Client: The site I care about features a tryptophan on a strand of a nitroreductase family deazaflavin-dependent oxidoreductase. What does a nanobody need to bind there?

Target sequence: MDVTDLRPTGSCELTTTGRRSGAGRRIEIWYVVVDGEVVVTGTPGRRDWLANLRADPRARLHLTGPERDVDVVATEVTDPAARRALVREIWRVQPWYSRQGHSLDSWVARAPIVTLRRAESRAA

Starting nanobody: EVQLVESGGGLVQPGRSLTLSCAASGFDIDSTIVGWYRQAPGKQRELVAAILGSGPRYADSVKGRFTISRDNAKNSIYLQMNSLRPEDTALYYCAAGPESEYFPYWGQGTQVTVSS

Structure prediction before any mutation:
Amino acid sequence: MDVTDLRPTGSCELTTTGRRSGAGRRIEIWYVVVDGEVVVTGTPGRRDWLANLRADPRARLHLTGPERDVDVVATEVTDPAARRALVREIWRVQPWYSRQGHSLDSWVARAPIVTLRRAESRAA
Amino acid sequence: EVQLVESGGGLVQPGRSLTLSCAASGFDIDSTIVGWYRQAPGKQRELVAAILGSGPRYADSVKGRFTISRDNAKNSIYLQMNSLRPEDTALYYCAAGPESEYFPYWGQGTQVTVSS
């Protein structure tokens, strides 16, 4: 995905497919850009949006300034070393995350961490 | 210390109005998603209203009757509740955070009871 037009962090909306309903579920969430990739994350703990993406990694990213919708595919970051490196960068880019009373180890173990990449085009 | 404090609850007759307030301290609400949730006895906590980047959002059961607002200068969130019904009886919580479905900050709640 071309991230040259994005701020390093900001607010967006993400539409996932509900794992039980099959219907679109649109949420607001912050994003962070790390090494040219769009990342969505949160403090350690369960997230319905992560469960949805595990069941169906296809999603739609809704951006503002200018407004645009991007079809994306989510990849969960699962390797502990990769998670640790990424959490350090997430905390540097958006320090709010580092001030929520959770240790680096807790984030590595239990934070939801997903990268979003532009989906491949399909013939109509 | 991060704190959200709700106020303005009480006992009111059906058809009357209340205004709930939520004062935030220890962080700026300006950078967060904000909302009001409620929980009636024996029920799950449910969204009442939120302010998202796209504007206010309301549960179907309160549309046209409730209005959420934010005063960033006072670091406060409000819920105007008009035409109250017995079904609106619940403990009302304010919340703020970076995700609309998961809030790390919640208030203690303020009770609203609608009864004749």

Consultant: The structures and binding effects are all model predictions, so experiments might show something different. Numbering runs sequentially along each chain, without an antibody scheme. Your tryptophan is the target's W30. The binder's CDR3 pairs with that strand backbone to backbone, P98 with W30 and S100 with the target's E28.

Client: What does S100F do in CDR3?

Consultant: It is predicted to impair binding severely. Serine packs against the target's E28 and hydrogen-bonds to its backbone through both main chain and hydroxyl. The variant has no reliable pose, so I can only infer that a bulky ring without a hydroxyl fits poorly. The start remains the template, the best design so far, on which each variant is built.

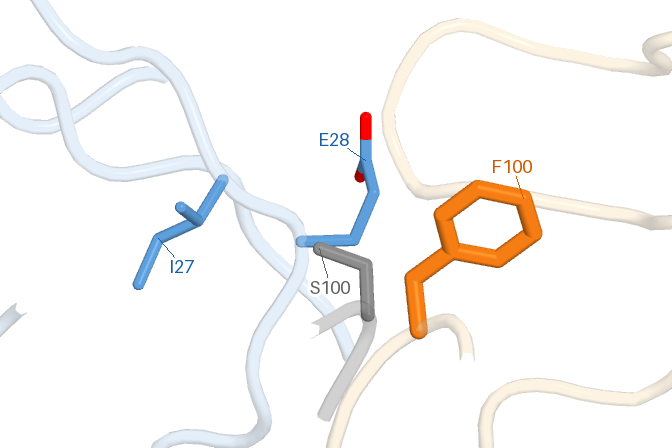
S100F near target I27 and E28, with the old side chain gray, the new one orange and target residues blue. Throughout, dashed lines are the polar contacts of just the one model drawn; the text counts only contacts that most of the models share.

Client: And T32M, in CDR1?

Consultant: That is predicted to stabilize the complex. Threonine makes no steady contact, whereas methionine lies against the target's W30 and W96. Its long, flexible, nonpolar side chain probably suits those rings. Elsewhere, binder Y105 gains a hydrogen bond to W96, and binder E101 loses its salt bridge to target R25. T32M joins the template.

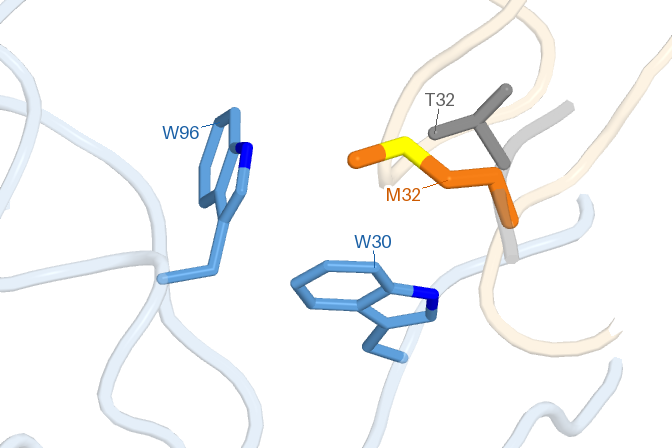
T32M with the target's W30 and W96.

Client: How does P98I fare in CDR3?

Consultant: It is predicted to destabilize the complex greatly. Besides its backbone bond, proline rests against the target's W30 and W96. The isoleucine variant cannot be placed with confidence; perhaps the loop depends on proline's restricted backbone for its shape.

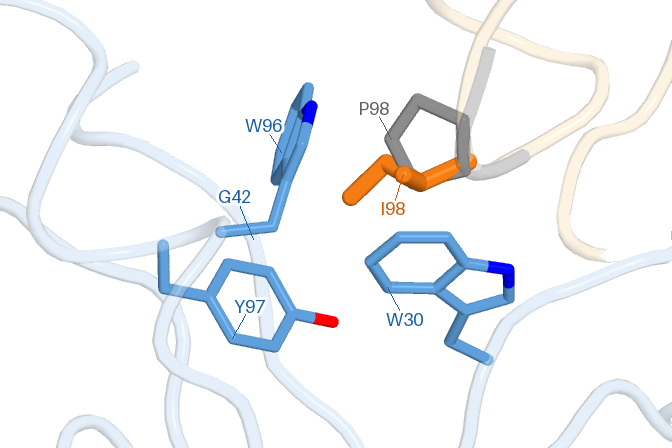
P98I among target W30, G42, W96 and Y97.

Client: What about P98L?

Consultant: Leucine is predicted to impair binding. It keeps proline's contacts and also reaches target Q94 and Y97. However, binder S31 trades its hydrogen bond to W30 for packing, binder M32 leaves W30, and binder L52 leaves target E28. Despite new contacts elsewhere, accommodating leucine seems to unsettle its neighbours, and the template keeps proline.

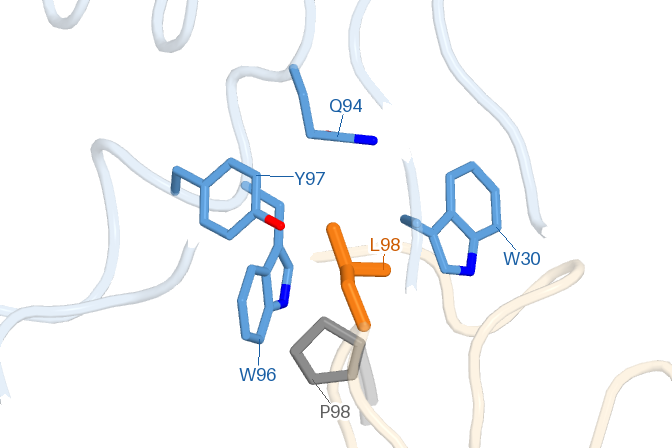
P98L beside target W30, Q94, W96 and Y97.

Client: And Y105H, at the end of CDR3?

Consultant: Predicted binding is about the same. Tyrosine hydrogen-bonds to target W96 and Q100 and leans on W96, while histidine holds no lasting contact. Some CDR2 contacts go too. The contacts don't explain why this costs so little. The template retains tyrosine.

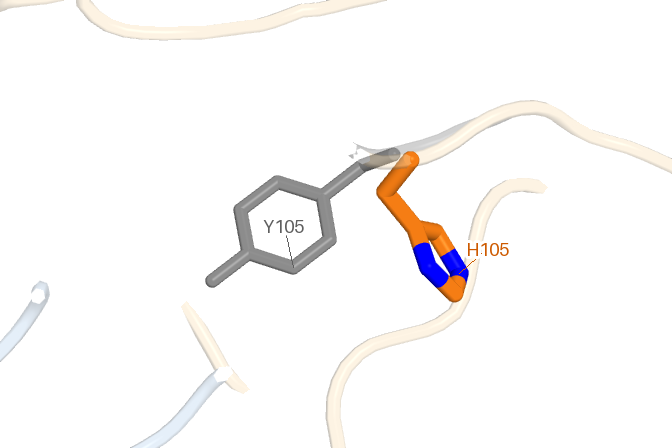
Y105H, with the old binder laid onto the new pose.

Client: What happens with I33R in CDR1?

Consultant: It is predicted to destabilize the complex severely. Isoleucine sits against the target's E28 and I29, and arginine yields no trustworthy pose. Although E28 is acidic, this spot may need compact nonpolar packing more than an opposite charge.

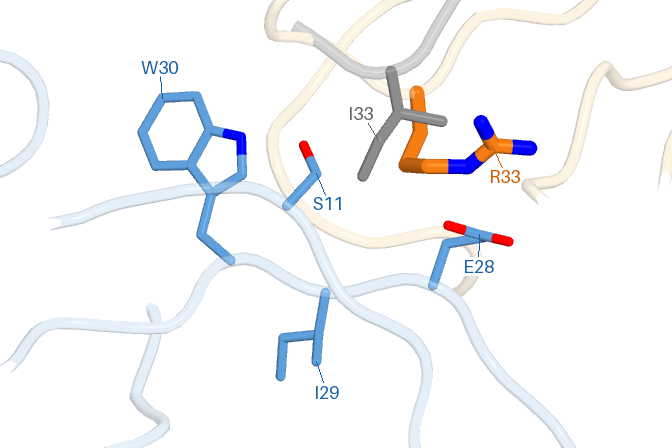
I33R with target S11, E28, I29 and W30.

Client: How does P98V compare with the template?

Consultant: It is predicted to impair binding. Valine preserves the backbone bond to target W30, packs against both tryptophans and adds target Y97. Those contacts don't account for the loss, which again suggests that proline matters for loop shape.

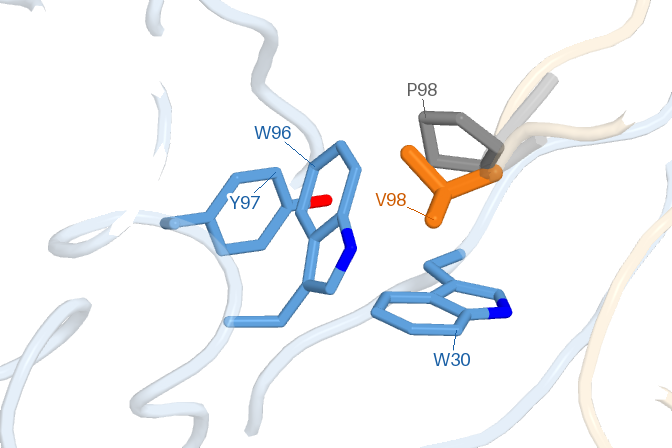
P98V next to target W30, W96 and Y97.

Client: What about E99F in CDR3?

Consultant: This mutation is predicted to impair binding greatly. Glutamate forms a salt bridge with target R47, hydrogen-bonds to target W49, and packs along I29 and R47. No dependable pose emerges for phenylalanine, which can replace neither the charge nor the hydrogen bond, a likely reason for the loss.

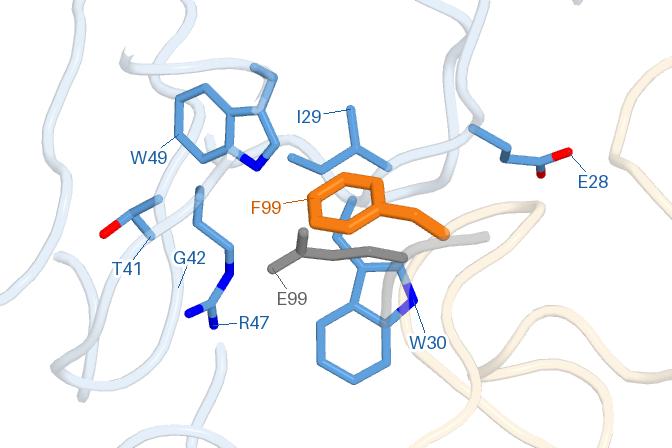
E99F laid onto the earlier design's pose, with target residues including I29, R47 and W49.

Client: And P98W?

Consultant: Tryptophan is predicted to destabilize the complex sharply. Proline's fit against target W30 and W96 gives way to an uncertain pose. Losing the backbone constraint may be the cause, possibly compounded by the large ring.

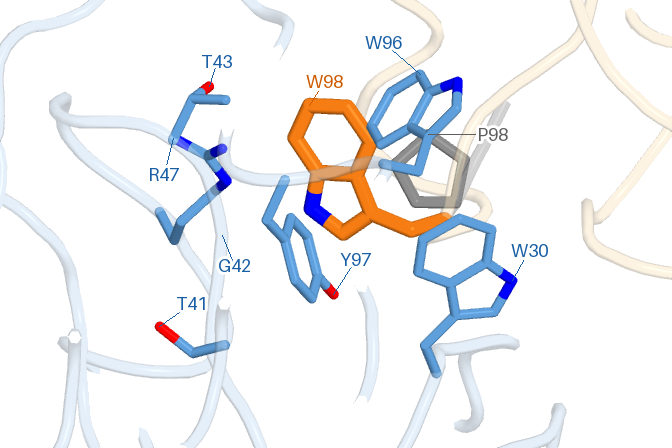
P98W amid target residues including W30, R47, W96 and Y97.

Client: What does G53R do in CDR2?

Consultant: It is predicted to improve binding. Glycine offers only a backbone hydrogen bond to target E28. Arginine keeps that, adds another to target E13, and uses its side chain to bond to the target's T64 and the backbone of S11. It also packs against these residues. Its reach and hydrogen-bond donors appear to suit this polar patch. The template now carries T32M+G53R.

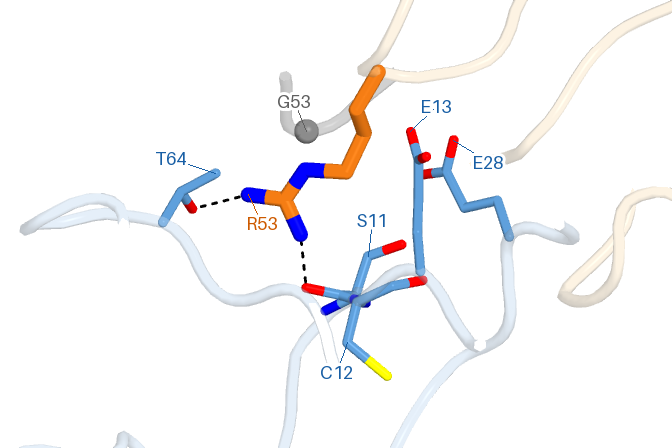
G53R with target S11, C12, E13, E28 and T64.

Client: And P104D in CDR3?

Consultant: Aspartate is predicted to stabilize the complex. Like proline it touches target W96, but it also hydrogen-bonds to T43 in a target loop, while binder Y105 gains packing against target Q100. The carboxylate plausibly supplies a polar partner that proline cannot. The template becomes T32M+G53R+P104D.

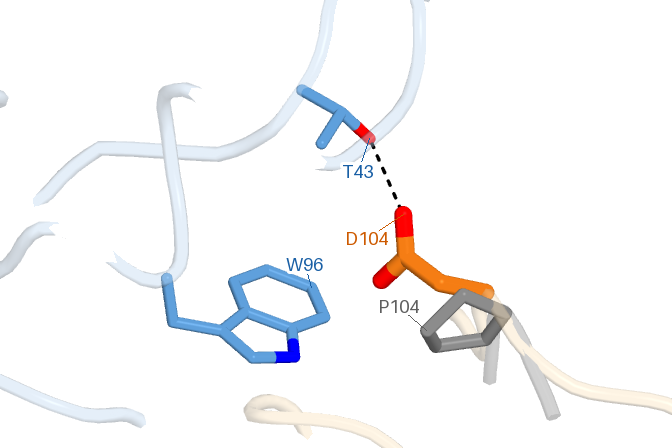
P104D alongside target T43 and W96.

Client: How about S100R?

Consultant: It is predicted to impair binding severely. The main-chain pairing with target E28 survives, but serine's hydroxyl bond and packing disappear, and arginine bonds to the backbone of target R26 instead. Binder S54 also loses its hydrogen bonds to target E13. A long side chain probably cannot reproduce serine's close fit.

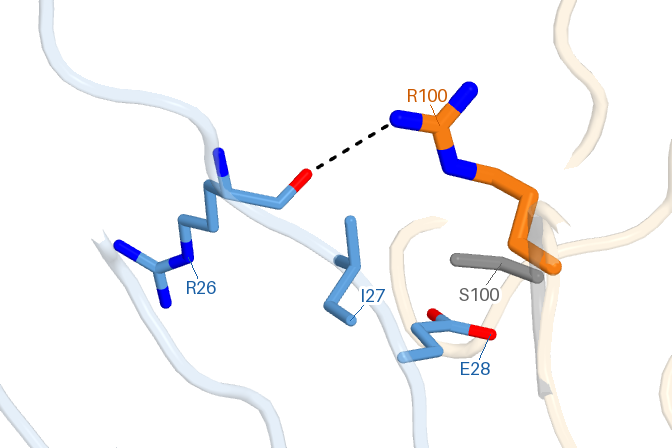
S100R near target R26, I27 and E28.

Client: What is the outcome for P98F?

Consultant: The mutation is predicted to destabilize the complex. Phenylalanine still touches target W30 and W96, but the backbone bond to W30 is gone, and binder M32 loses both tryptophans. The ring may shift the loop and displace methionine, so proline stays.

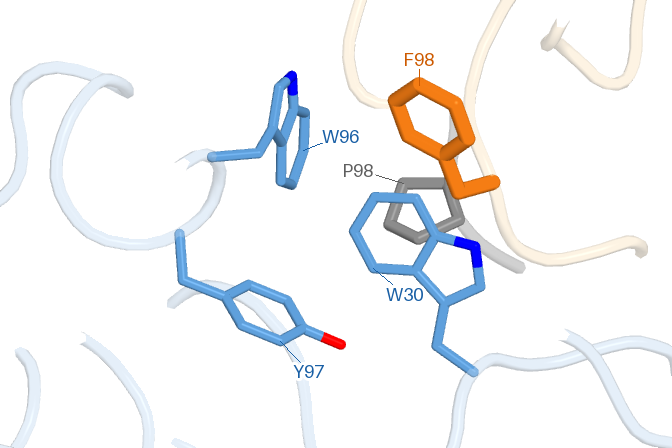
P98F with target W30, W96 and Y97.

Client: And Y102H in CDR3?

Consultant: It is predicted to leave binding essentially unchanged. Either ring lies against target R47, and histidine adds a hydrogen bond to it. That bond may merely replace one with water. Tyrosine remains in the template.

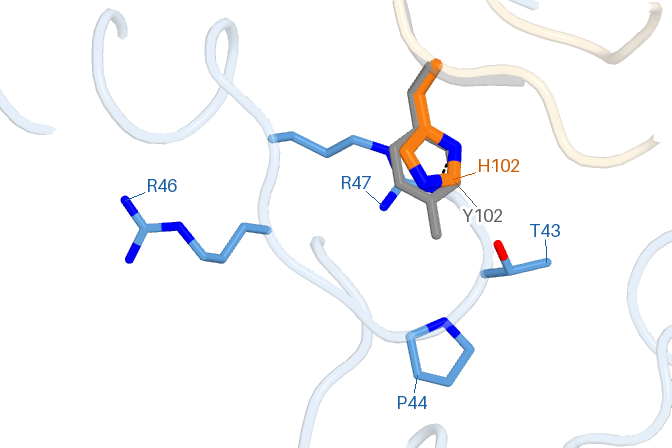
Y102H beside target T43, P44, R46 and R47.

Client: What does S100K give?

Consultant: Lysine is predicted to destabilize the complex greatly. Of serine's contacts with target E28, only the main-chain pairing remains. In CDR2, L52, R53 and S54 lose contacts with the target's E28, T64 and E13, respectively. A positive charge near E28 apparently cannot make up for a small hydroxyl.

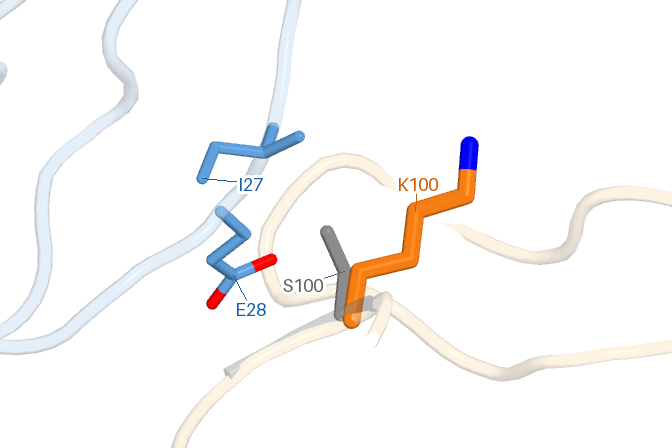
S100K next to target I27 and E28.

Client: And E99W?

Consultant: It is predicted to impair binding drastically. Glutamate's links to target R47 and W49 have no clear replacement, since the variant settles into no convincing pose. As with phenylalanine, I infer that an uncharged aromatic ring is a poor substitute for the carboxylate.

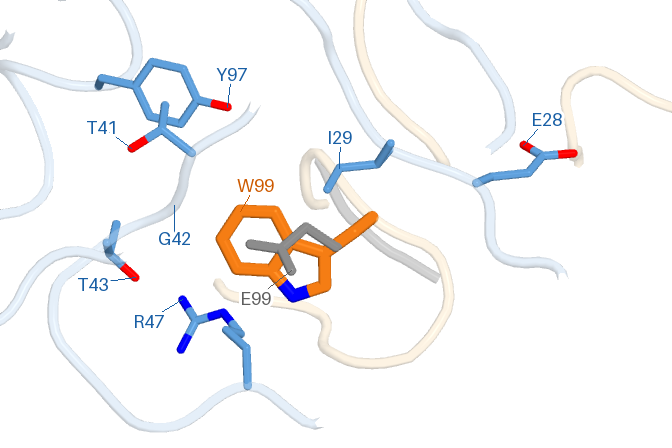
E99W among target residues including I29, T41, R47 and Y97.

Client: Which design is best overall?

Consultant: T32M+G53R+P104D, which is predicted to improve binding greatly over the start and has a confidently modelled interface.

Final nanobody: EVQLVESGGGLVQPGRSLTLSCAASGFDIDSMIVGWYRQAPGKQRELVAAILRSGPRYADSVKGRFTISRDNAKNSIYLQMNSLRPEDTALYYCAAGPESEYFDYWGQGTQVTVSS

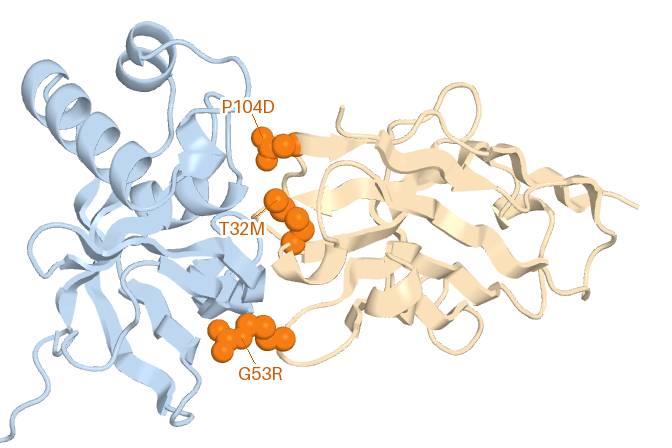
The whole final complex, with the target pale blue, the binder pale orange and side chains that differ from the start as orange spheres.

Client: So what does this target want from a binder?

Consultant: The predictions favor a CDR3 that pairs with the target strand from E28 to W30, using proline at 98 against the tryptophans, glutamate at 99 for target R47 and W49, and serine at 100 for the backbone of E28. Around that core, they favor flexible, nonpolar methionine at 32 against target W30 and W96, compact isoleucine at 33, arginine at 53 reaching target S11 and T64, and aspartate at 104 for target T43. Binder positions 102 and 105 each tolerate histidine in place of tyrosine. They argue against replacing proline 98 with other hydrophobic residues, and against aromatics at 99, bulky or long basic side chains at 100, and arginine at 33.